# Designing an antibody against an archaeal cation transporter

How can an antibody grip a surface crowded with negative charge? Carboxylates are comfortable in water, and burying them costs energy unless the binder supplies suitable partners. The target here, a cation transporter from a Candidatus Woesearchaeota archaeon (possibly just one domain of it), presents a largely helical site where acidic side chains mingle with hydrophobic ones.

Target sequence: MKKVNIKIKGMHCPSCEILIQDILEETEGVKKAKVSLKTNSAEIEFDEKEVQLDYLKSLIRQEGYKIE

Starting antibody Fv, heavy and light variable domains: VH: EVQLVESGAEVKKPGASVKVSCKASGYDFTSKSIHWVRQAPGQRLEWMGWIYPDDGRTKYSQKFQDRVTITRDTSASTAYMELSSLRSEDTAIYYCARFSRGYSPSSGGGGSSYTSYWGQGTLVTVSS VL: QSALTQPASVSGSPGQSITISCTGTSSEVRLSVYISWFQQHPGKAPKLMLYDAYNRASGVSSRFSGSKSGNTASLTISGLQAEDEADYYCSSLNAILGRVFGGGTKLTVL

This is the structural model for those sequences.
């Protein structure tokens, strides 16, 4: 089980936090996701044996957000 | 294999309540939300709400929020949906469902997946 | 009312292609790329056909394809077959409303 914090740019709508959080938490291997507009970040707890961080980032990028 | 098994059909009178169960197996019950979706005869699917079994948090549809309660028993791997103050228009099939995304690196670059698992449906008939 | 609008019905002949649309209904409900399409035959639970607007679910024929342009997603079925006759629902995650389903489209194969 791994815990990371990643930066997300382009979250400007009030619903972006909840949408991204819901998408991440639907993913097998993700235990919790907390997404914040105020910090422009996502804190993700996941099992790296079941899912890779690059895939989780791709889900976010798919909606047009940028990750640093 | 992931399975969702619901309780049997129910017949209720107007004004009563119904509680439908959904027993999950084949995965870590606490790790993913259980959704409740109903469908009246000849009507569209209507989302009622979800529960996240790990901490019990819920989200309810505005249409149902005053009458629906979704709970779980983690020791029994079971979610419950209770609908109160039943009316004839509540006659419907009630489904529990789980939606899940996956990715396997061994599947190559297009290895993403998304699956839905549905209970068999519980017919609730409300008649006087 | 539904936040997602679909035509009530569409029809086609065997071998033809048909398209079913799904449109967000308000300025506050922007259709995200996270759109799923479900097929439902009478008396059965829905079956996932497409997800994330473009991707086929496992075991789904390549005759089924999806697209999204602006606030409209589409399901296209090519080479229409009798077994494709069913109800089709689009579904989206919405931060406020939860999981939203369109009103459904009855596909008739003539």
């Amino acid at each position: 089980m791994k815990k990371v914090n990643i930066k997300i740019k382009g979250m400007h709508c009030p619903s972006c936090e909840i949408l991204i959080q819901d998408i991440l938490e639907e993913t097998e291997g993700v235990k919790k996701a907390k997404v914040s507009l105020k910090t422009n970040s996502a804190e993700i707890e996941f099992d790296e044996k079941e899912v890779q961080l690059d895939y989780l980032k791709s889900l976010i990028r798919q909606e047009g957000y940028k990750i640093e | 294999e992931v399975q969702l098994v619901e309780s049997g059909a129910e017949v209720k009178k107007p004004g009563a309540s119904v509680k439908v169960s959904c027993k999950a197996s084949g995965y870590d019950f606490t790790s993913k939300s259980i959704h409740w979706v109903r469908q009246a005869p000849g009507q569209r699917l209507e989302w009622m709400g979800w529960i996240y079994p790990d901490d019990g948090r819920t989200k309810y549809s505005q249409k149902f929020q005053d009458r629906v309660t979704i709970t779980r028993d983690t020791s029994a791997s079971t979610a419950y949906m209770e609908l109160s103050s039943l009316r004839s228009e509540d006659t419907a099939i009630y489904y529990c469902a789980r939606f899940s995304r996956g990715y396997s690196p061994s599947s190559g670059g297009g290895g993403s997946s998304y699956t839905s698992y549905w209970g068999q449906g519980t017919l609730v008939t409300v008649s006087s | 009312q539904s936040a997602l609008t679909q035509p009530a019905s569409v029809s086609g002949s065997p071998g033809q292609s048909i398209t079913i649309s799904c449109t967000g209904t308000s300025s506050e409900v922007r259709l995200s790329v996270y759109i799923s399409w479900f097929q439902q035959h009478p008396g059965k639970a829905p079956k996932l056909m497409l997800y994330d607007a473009y991707n086929r679910a496992s075991g789904v024929s390549s005759r089924f394809s999806g697209s999204k342009s602006g606030n409209t997603a589409s399901l296209t079925i090519s080479g229409l077959q009798a077994e494709d006759e069913a109800d089709y629902y689009c579904s989206s995650l919405n931060a406020i409303l939860g999981r939203v389903f369109g009103g459904g489209t009855k596909l008739t194969v003539l």

Numbering runs sequentially along each chain. All structures are computed, and the effect of each substitution is inferred from the predicted interface rather than measured. Each step modifies the running best, initially the starting design, and is compared with it.

## Step 1: heavy Arg101 to Ser, Gly102 to Tyr and Ser112 to Met

What happens when the third heavy loop trades a charge for bulk elsewhere?

Result: Computed binding goes down, and the substitutions are dropped. Heavy Arg101 originally forms a salt bridge with target Glu26 and lies against Ile23, Thr27 and Leu59, while heavy Gly102 and Ser112 sit by target Tyr55. Serine cannot replace that charge or reach, a plausible cause, but the variant's pose is too uncertain to tell.

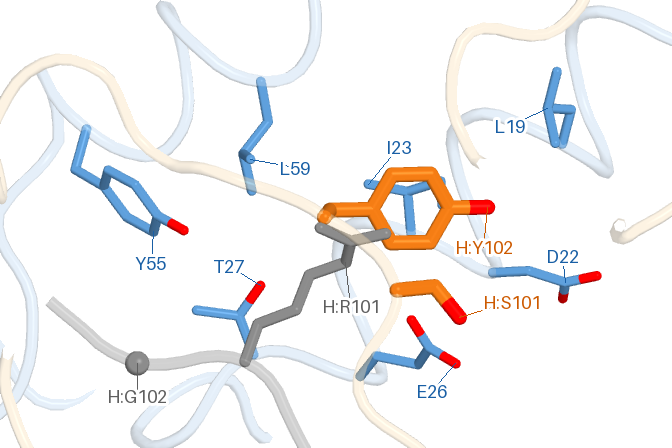
Heavy Arg101 to Ser and Gly102 to Tyr, overlaid on the earlier pose near target Glu26 and Tyr55, with old side chains gray, new ones orange and target residues blue. Only one of the repeated predictions is pictured each time, with dashes for its possible hydrogen bonds; a bond that most other predictions lack is treated as absent in the text.

## Step 2: heavy Arg57 to Tyr and Tyr103 to Leu; light Tyr34 to Leu

How does the design respond to one new ring and two leucines?

Result: The variant is predicted to bind far more weakly and is discarded. No reliable pose emerges. The replacements cannot reproduce heavy Arg57's salt bridge to target Glu25 or light Tyr34's hydrogen bond to the target Leu59 backbone. Heavy Tyr103's ring, which rests on target Tyr55, also disappears.

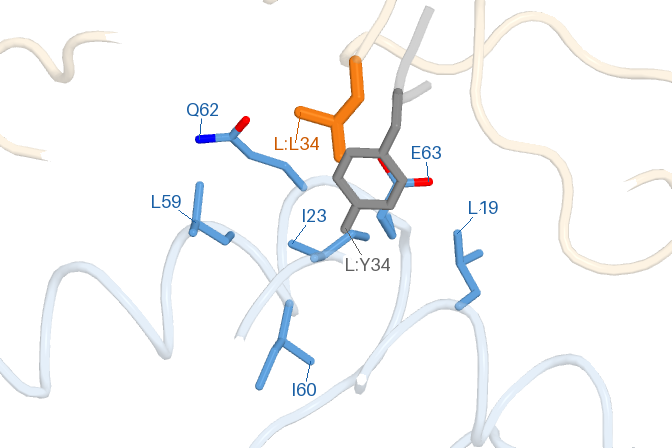
Light Tyr34 to Leu, with target Leu19, Ile23, Leu59 and Glu63.

## Step 3: light Leu31 to Ala

What does trimming a side chain in the first light loop do?

Result: The modelled interaction gets stronger, making this the running best. Neither side chain holds a steady target contact, so the effect is presumably indirect. Light Tyr34 shifts its hydrogen bond from the target Leu59 backbone to Glu63, while light Val33 lets go of that glutamate. Heavy Lys32 adds contact with target Thr27, and light Ala95 with target Leu19.

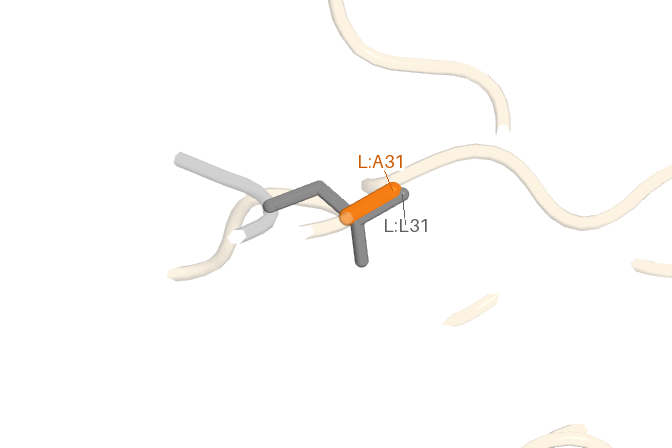
Light Leu31 to Ala, with the old binder overlaid on the new pose and no target residue near enough to draw.

## Step 4: heavy Lys32 to Thr, Arg57 to Leu and Arg101 to Lys

What follows from changing these basic residues together?

Result: Computed binding falls sharply, so the running best stands. Heavy Lys32 normally hydrogen-bonds to the backbone of target Glu25, Thr27 and Val30, which short threonine is unlikely to match. Leucine cannot pair with Glu25 as heavy Arg57 does, although heavy Lys101 keeps a charge. Without a trustworthy pose, the cause remains uncertain.

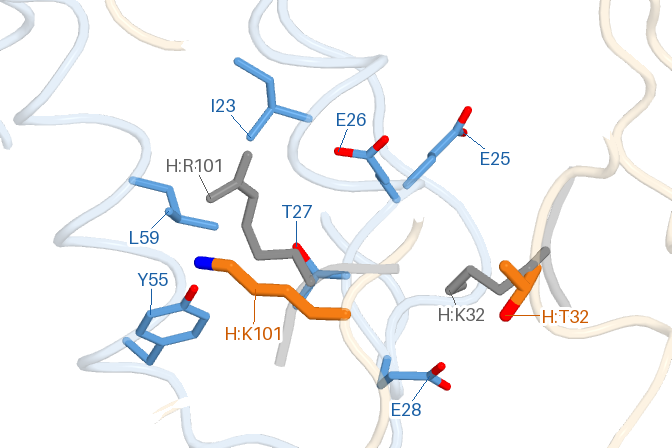
Heavy Arg101 to Lys and Lys32 to Thr, overlaid on the earlier pose beside target Glu25, Glu26, Thr27 and Glu28.

## Step 5: heavy Tyr52 to Arg and Ser100 to Asp; light Ile96 to Val

What is the effect of adding one charge of each sign?

Result: These substitutions are predicted to diminish binding greatly and are not kept. Heavy Ser100's hydrogen bond to target Glu28 gives way to two neighbouring negative charges, and repulsion is the likeliest culprit. Heavy Arg52 retains tyrosine's bond to the target Lys31 backbone and also touches Glu25. Light residue 96 only grazes target Ser15 either way.

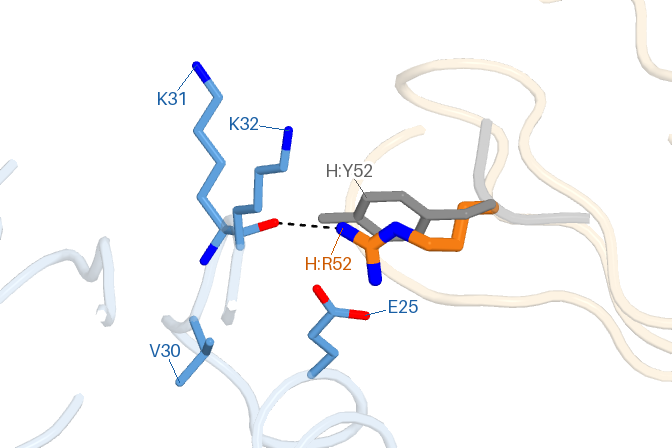
Heavy Tyr52 to Arg, with target Glu25, Val30, Lys31 and Lys32.

## Step 6: heavy Gly102 to Arg; light Val33 to Arg and Leu93 to Arg

How does the design fare with three more arginines?

Result: It is predicted to bind more tightly and becomes the running best. Light Arg33 reaches target Gln62 and pairs with Glu63, where valine had no steady contact. Light Arg93 exchanges leucine's contact with target Ile23 for a Glu26 salt bridge. Heavy residue 102, formerly brushing target Tyr55, now leans on Glu28, and heavy Ser112 hydrogen-bonds to Tyr55.

Together these gains seem to outweigh heavy Lys59 losing target Asp22 and heavy Tyr114 losing its hold on Glu26.

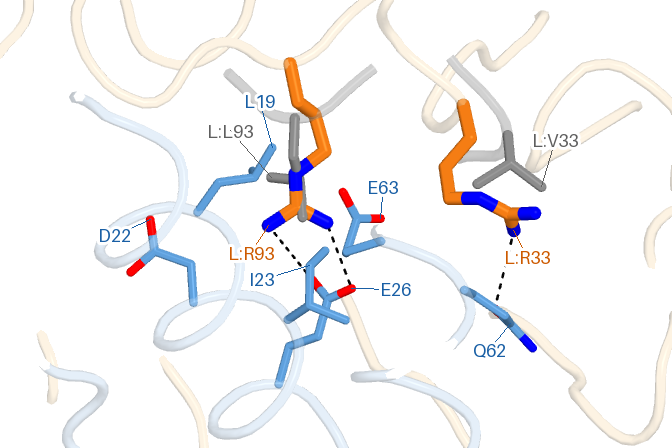
Light Leu93 to Arg and Val33 to Arg, with target Ile23, Glu26, Gln62 and Glu63.

## Step 7: heavy Tyr52 to Gln and Ser104 to Arg; light Glu28 to Asp

How do these polar replacements affect the complex?

Result: The modelled interaction gets weaker, and none is retained. Heavy Gln52 hydrogen-bonds to target Glu25 in place of tyrosine's bond to the Lys31 backbone. The other two positions make no steady contact before or after. Heavy Ser112 releases target Tyr55, but heavy Arg57 and Tyr114 gain hydrogen bonds, so the contacts leave the decline unexplained.

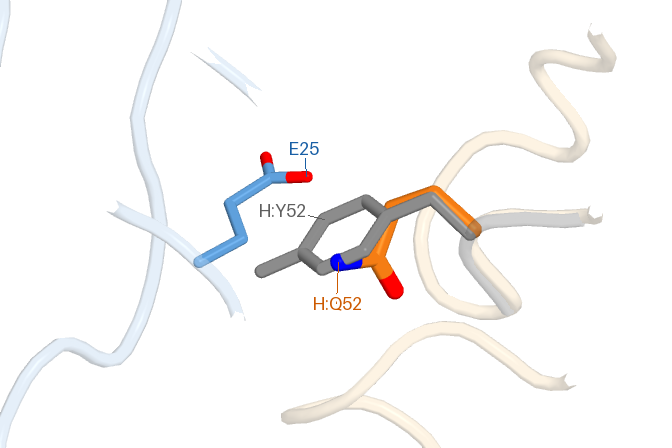
Heavy Tyr52 to Gln beside target Glu25, with the old binder overlaid on the new pose.

## Step 8: heavy Lys32 to Tyr and Arg101 to Ala; light Tyr34 to Arg

What if positive charge moves from the heavy chain to the light?

Result: The variant is predicted to bind much worse and is set aside. Heavy Tyr32 touches target Glu26 and Glu28 but lacks lysine's backbone bonds. Heavy Ala101 keeps only its main-chain bonds to those glutamates. Light Arg34 pairs with target Glu63 while surrendering tyrosine's contact with Leu19 and Ile23. The new pairing apparently cannot offset these losses.

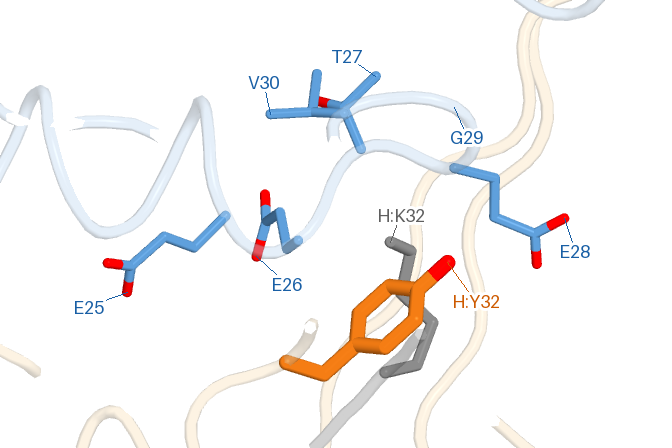
Heavy Lys32 to Tyr, with the target stretch from Glu25 to Val30.

## Step 9: heavy Ser100 to His and Tyr103 to Trp; light Arg33 to Lys

What comes of two larger side chains and a different base?

Result: Computed binding goes down, leaving the running best unchanged. Heavy His100 preserves the hydrogen bond to target Glu28, and heavy Trp103 extends contact from target Tyr55 to Val51 and Gln52. However, light Lys33 engages target Gln62 without arginine's Glu63 salt bridge, and heavy Ser112 loses its Tyr55 bond. Those losses may matter more than the added surface.

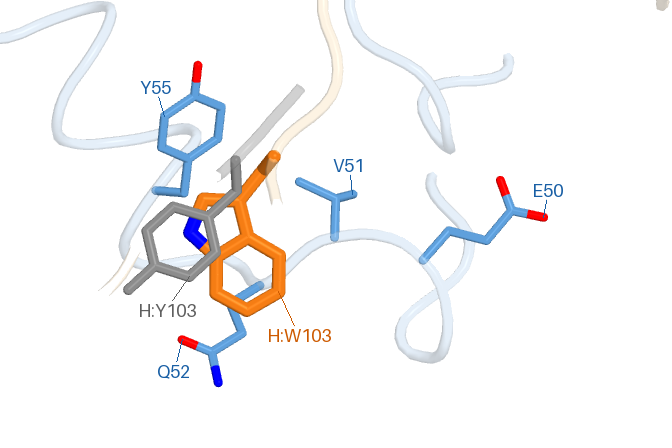
Heavy Tyr103 to Trp, with target Val51, Gln52 and Tyr55.

## Step 10: heavy Ser33 to Ala and Tyr52 to Gln; light Asn94 to His

How does heavy Gln52 fare with different companions?

Result: This combination is predicted to boost binding and is carried forward. Heavy Gln52 again trades the target Lys31 backbone for Glu25, whose carboxylate suits an amide donor. Heavy residue 33 stays without steady contact, and light His94 newly skims target Leu19 as light Ala95 leaves it. Because Gln52 also appears in step 7, it cannot simply take the credit.

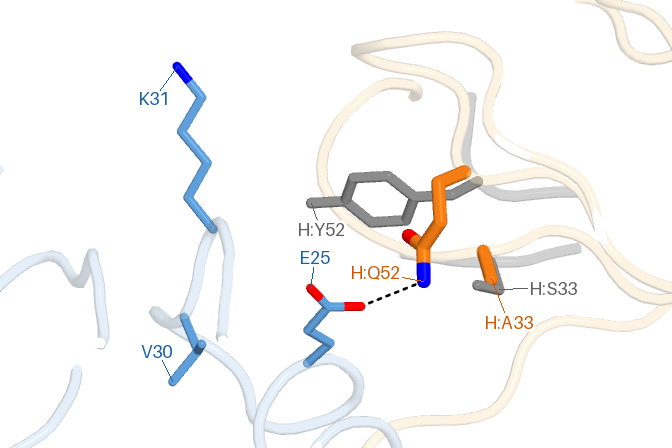
Heavy Tyr52 to Gln and Ser33 to Ala, with target Glu25, Val30 and Lys31.

## Step 11: heavy Lys59 to Arg

Does the choice of base matter here in the second heavy loop?

Result: Computed binding is essentially unchanged, and lysine stays. Arginine forms a salt bridge with target Asp22, whereas lysine only brushes Asp22 and Ile18. Perhaps the pairing merely repays the cost of displacing water.

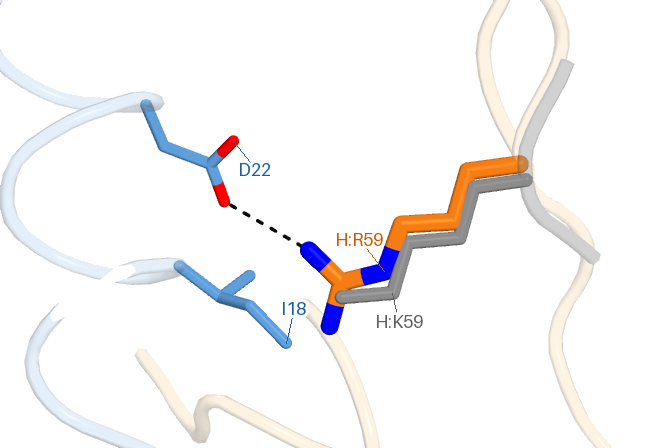
Heavy Lys59 to Arg, with target Ile18 and Asp22.

## Step 12: heavy Phe99 to Met and Tyr114 to Ala; light Arg93 to Trp

What happens when aromatic bulk shifts between the chains?

Result: The modelled interaction gets much weaker, and the variant is dropped. Light Trp93 covers target Asp22, Ile23 and Glu26, but replaces the Glu26 salt bridge with a hydrogen bond. Heavy Met99 grazes Glu26 as phenylalanine does, while heavy Ala114 loses tyrosine's faint contact there. The missing charge may hurt, or the two heavy-chain rings may support their loop.

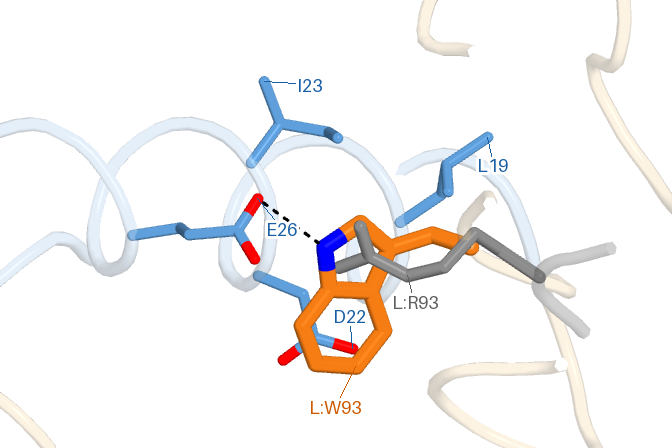
Light Arg93 to Trp, with target Leu19, Asp22, Ile23 and Glu26.

## Step 13: heavy Asp55 to Asn and Arg102 to Glu; light Ile96 to Phe

What do a neutralised acid, a reversed charge and a new ring produce?

Result: The design is predicted to bind worse, so nothing carries over. Heavy Asn55 loses aspartate's salt bridge to target Lys32. Heavy Glu102 still lies against target Glu28, now acid beside acid. Both changes plausibly outweigh light Phe96's fuller contact with target Ser15 and Ile18.

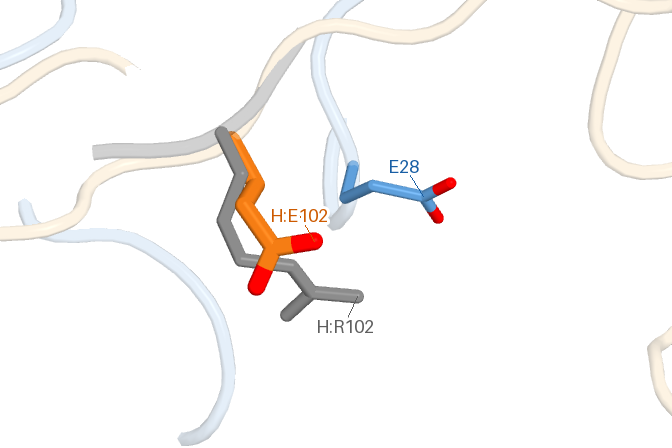
Heavy Arg102 to Glu, beside target Glu28.

## Step 14: heavy Asp54 to Tyr, Ser100 to Gly and Tyr103 to Val

What if the second heavy loop grows while the third is pared back?

Result: Computed binding declines, and the running best holds. Heavy Tyr54 settles against target Lys31 and Lys32, which aspartate hardly reaches, and bonds to Glu45. Heavy Val103 still meets target Tyr55. But heavy Gly100 cannot make serine's Glu28 bond, and heavy Arg101 loses target Glu26's salt bridge and its Leu59 contact, suggesting an unsettled loop.

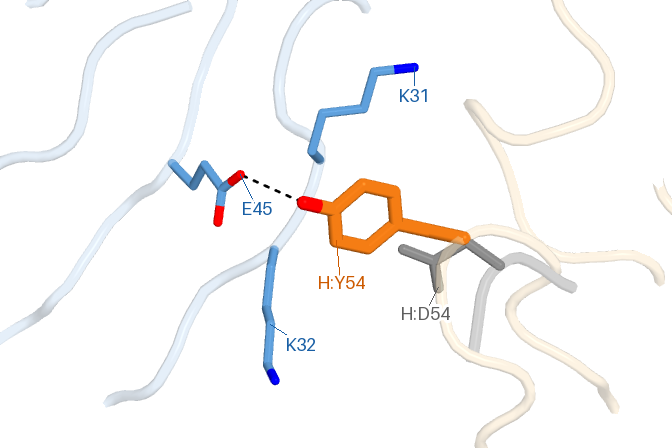
Heavy Asp54 to Tyr, with target Lys31, Lys32 and Glu45.

## Step 15: heavy Arg101 to Leu

How does a purely hydrophobic side chain compare at this position?

Result: Leucine is predicted to diminish binding greatly, so arginine stays. The main-chain bonds to target Glu26 and Glu28 survive, as does contact with Leu59. The Glu26 salt bridge and the packing against Ile23 and Glu26 vanish, and heavy Gln52 releases target Glu25. This lone substitution shows that Arg101 matters to the prediction, probably through both charge and shape.

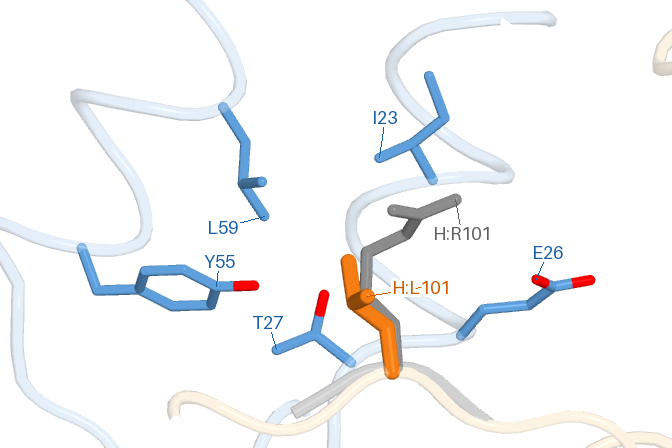
Heavy Arg101 to Leu, with target Ile23, Glu26, Thr27, Tyr55 and Leu59.

## Step 16: heavy Asp55 to Tyr, Arg98 to Gly and Tyr103 to Lys

What follows when two charges are removed and another is introduced?

Result: The variant is predicted to bind more weakly and is not adopted. Heavy Tyr55 contacts target Lys31, Lys32 and Glu45 but forfeits the Lys32 salt bridge. Heavy Gly98 abandons arginine's pairing with target Glu28, though heavy Arg102 takes it up. Heavy Lys103 remains against target Tyr55. Heavy Lys32 also loses bonds to the target Glu25 and Thr27 backbone, which may contribute.

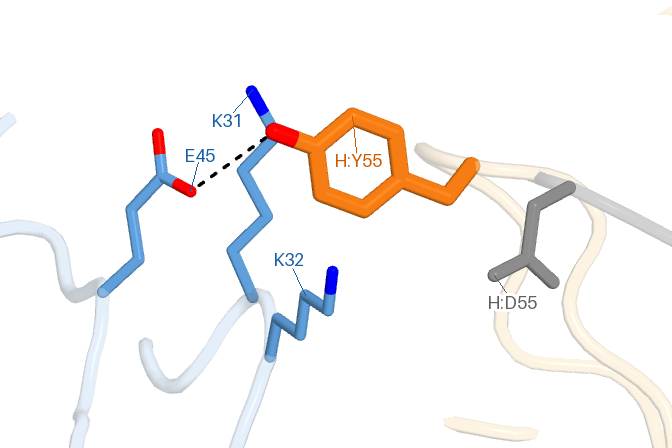
Heavy Asp55 to Tyr, with target Lys31, Lys32 and Glu45.

## Step 17: heavy Lys32 to Phe, Tyr103 to Ser and Tyr114 to Ser

What is the effect of adding a ring to the first heavy loop and taking two from the third?

Result: Computed binding drops steeply, and the substitutions are discarded. Heavy Phe32 touches only target Glu28 and has no side-chain donor to replace lysine's backbone bonds, a likely contributor. Heavy Ser103 still meets target Tyr55, while heavy residue 114 shifts its faint contact from target Glu26 to Glu28.

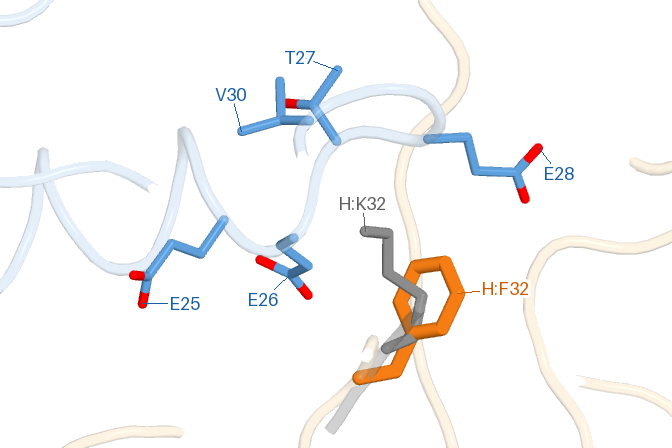
Heavy Lys32 to Phe, with target Glu25, Glu26, Thr27, Glu28 and Val30.

## The overall best

The design from step 10 has a confidently modelled interface and is predicted to bind far better than the start. It carries heavy Ser33 to Ala, Tyr52 to Gln and Gly102 to Arg, plus light Leu31 to Ala, Val33 to Arg, Leu93 to Arg and Asn94 to His.

Its sequences: VH: EVQLVESGAEVKKPGASVKVSCKASGYDFTSKAIHWVRQAPGQRLEWMGWIQPDDGRTKYSQKFQDRVTITRDTSASTAYMELSSLRSEDTAIYYCARFSRRYSPSSGGGGSSYTSYWGQGTLVTVSS VL: QSALTQPASVSGSPGQSITISCTGTSSEVRASRYISWFQQHPGKAPKLMLYDAYNRASGVSSRFSGSKSGNTASLTISGLQAEDEADYYCSSRHAILGRVFGGGTKLTVL

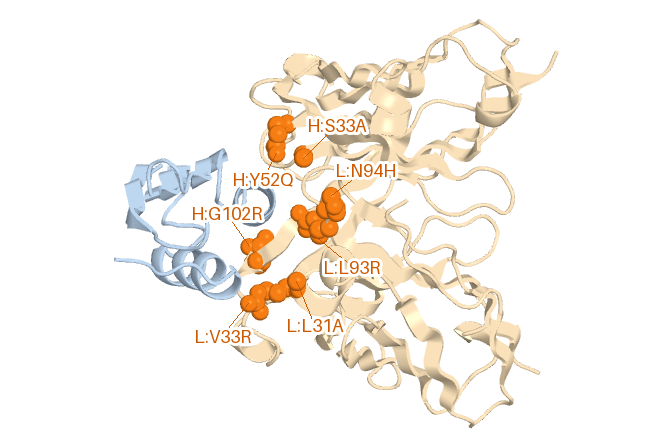
The whole final complex, with the target pale blue, the binder pale orange and side chains that differ from the start as orange spheres.

## What this target wants from a binder

The predictions favor positive charges and hydrogen-bond donors matched to the target's acids. Target Glu26 pairs with heavy Arg101, the best-supported requirement, and with light Arg93 and Arg99. Target Glu28 takes heavy Arg98, Ser100 and Arg102; Glu25 takes heavy Arg57 and Gln52; and Glu63 takes light Arg33 and Tyr34. Heavy position 32 appears to need lysine's long donor for the target backbone, although it is never changed alone.

Around this core, the models favor an acid at heavy position 55 facing target Lys32, and tyrosines at light 34 and heavy 103 against target Ile23 and Tyr55, respectively. A small residue at light 31 seems to help indirectly.

The predictions argue against placing acids beside target Glu28, shortening heavy Arg101, or giving up salt bridges and backbone bonds for extra bulk. Even an added salt bridge, as at target Asp22, need not raise computed binding.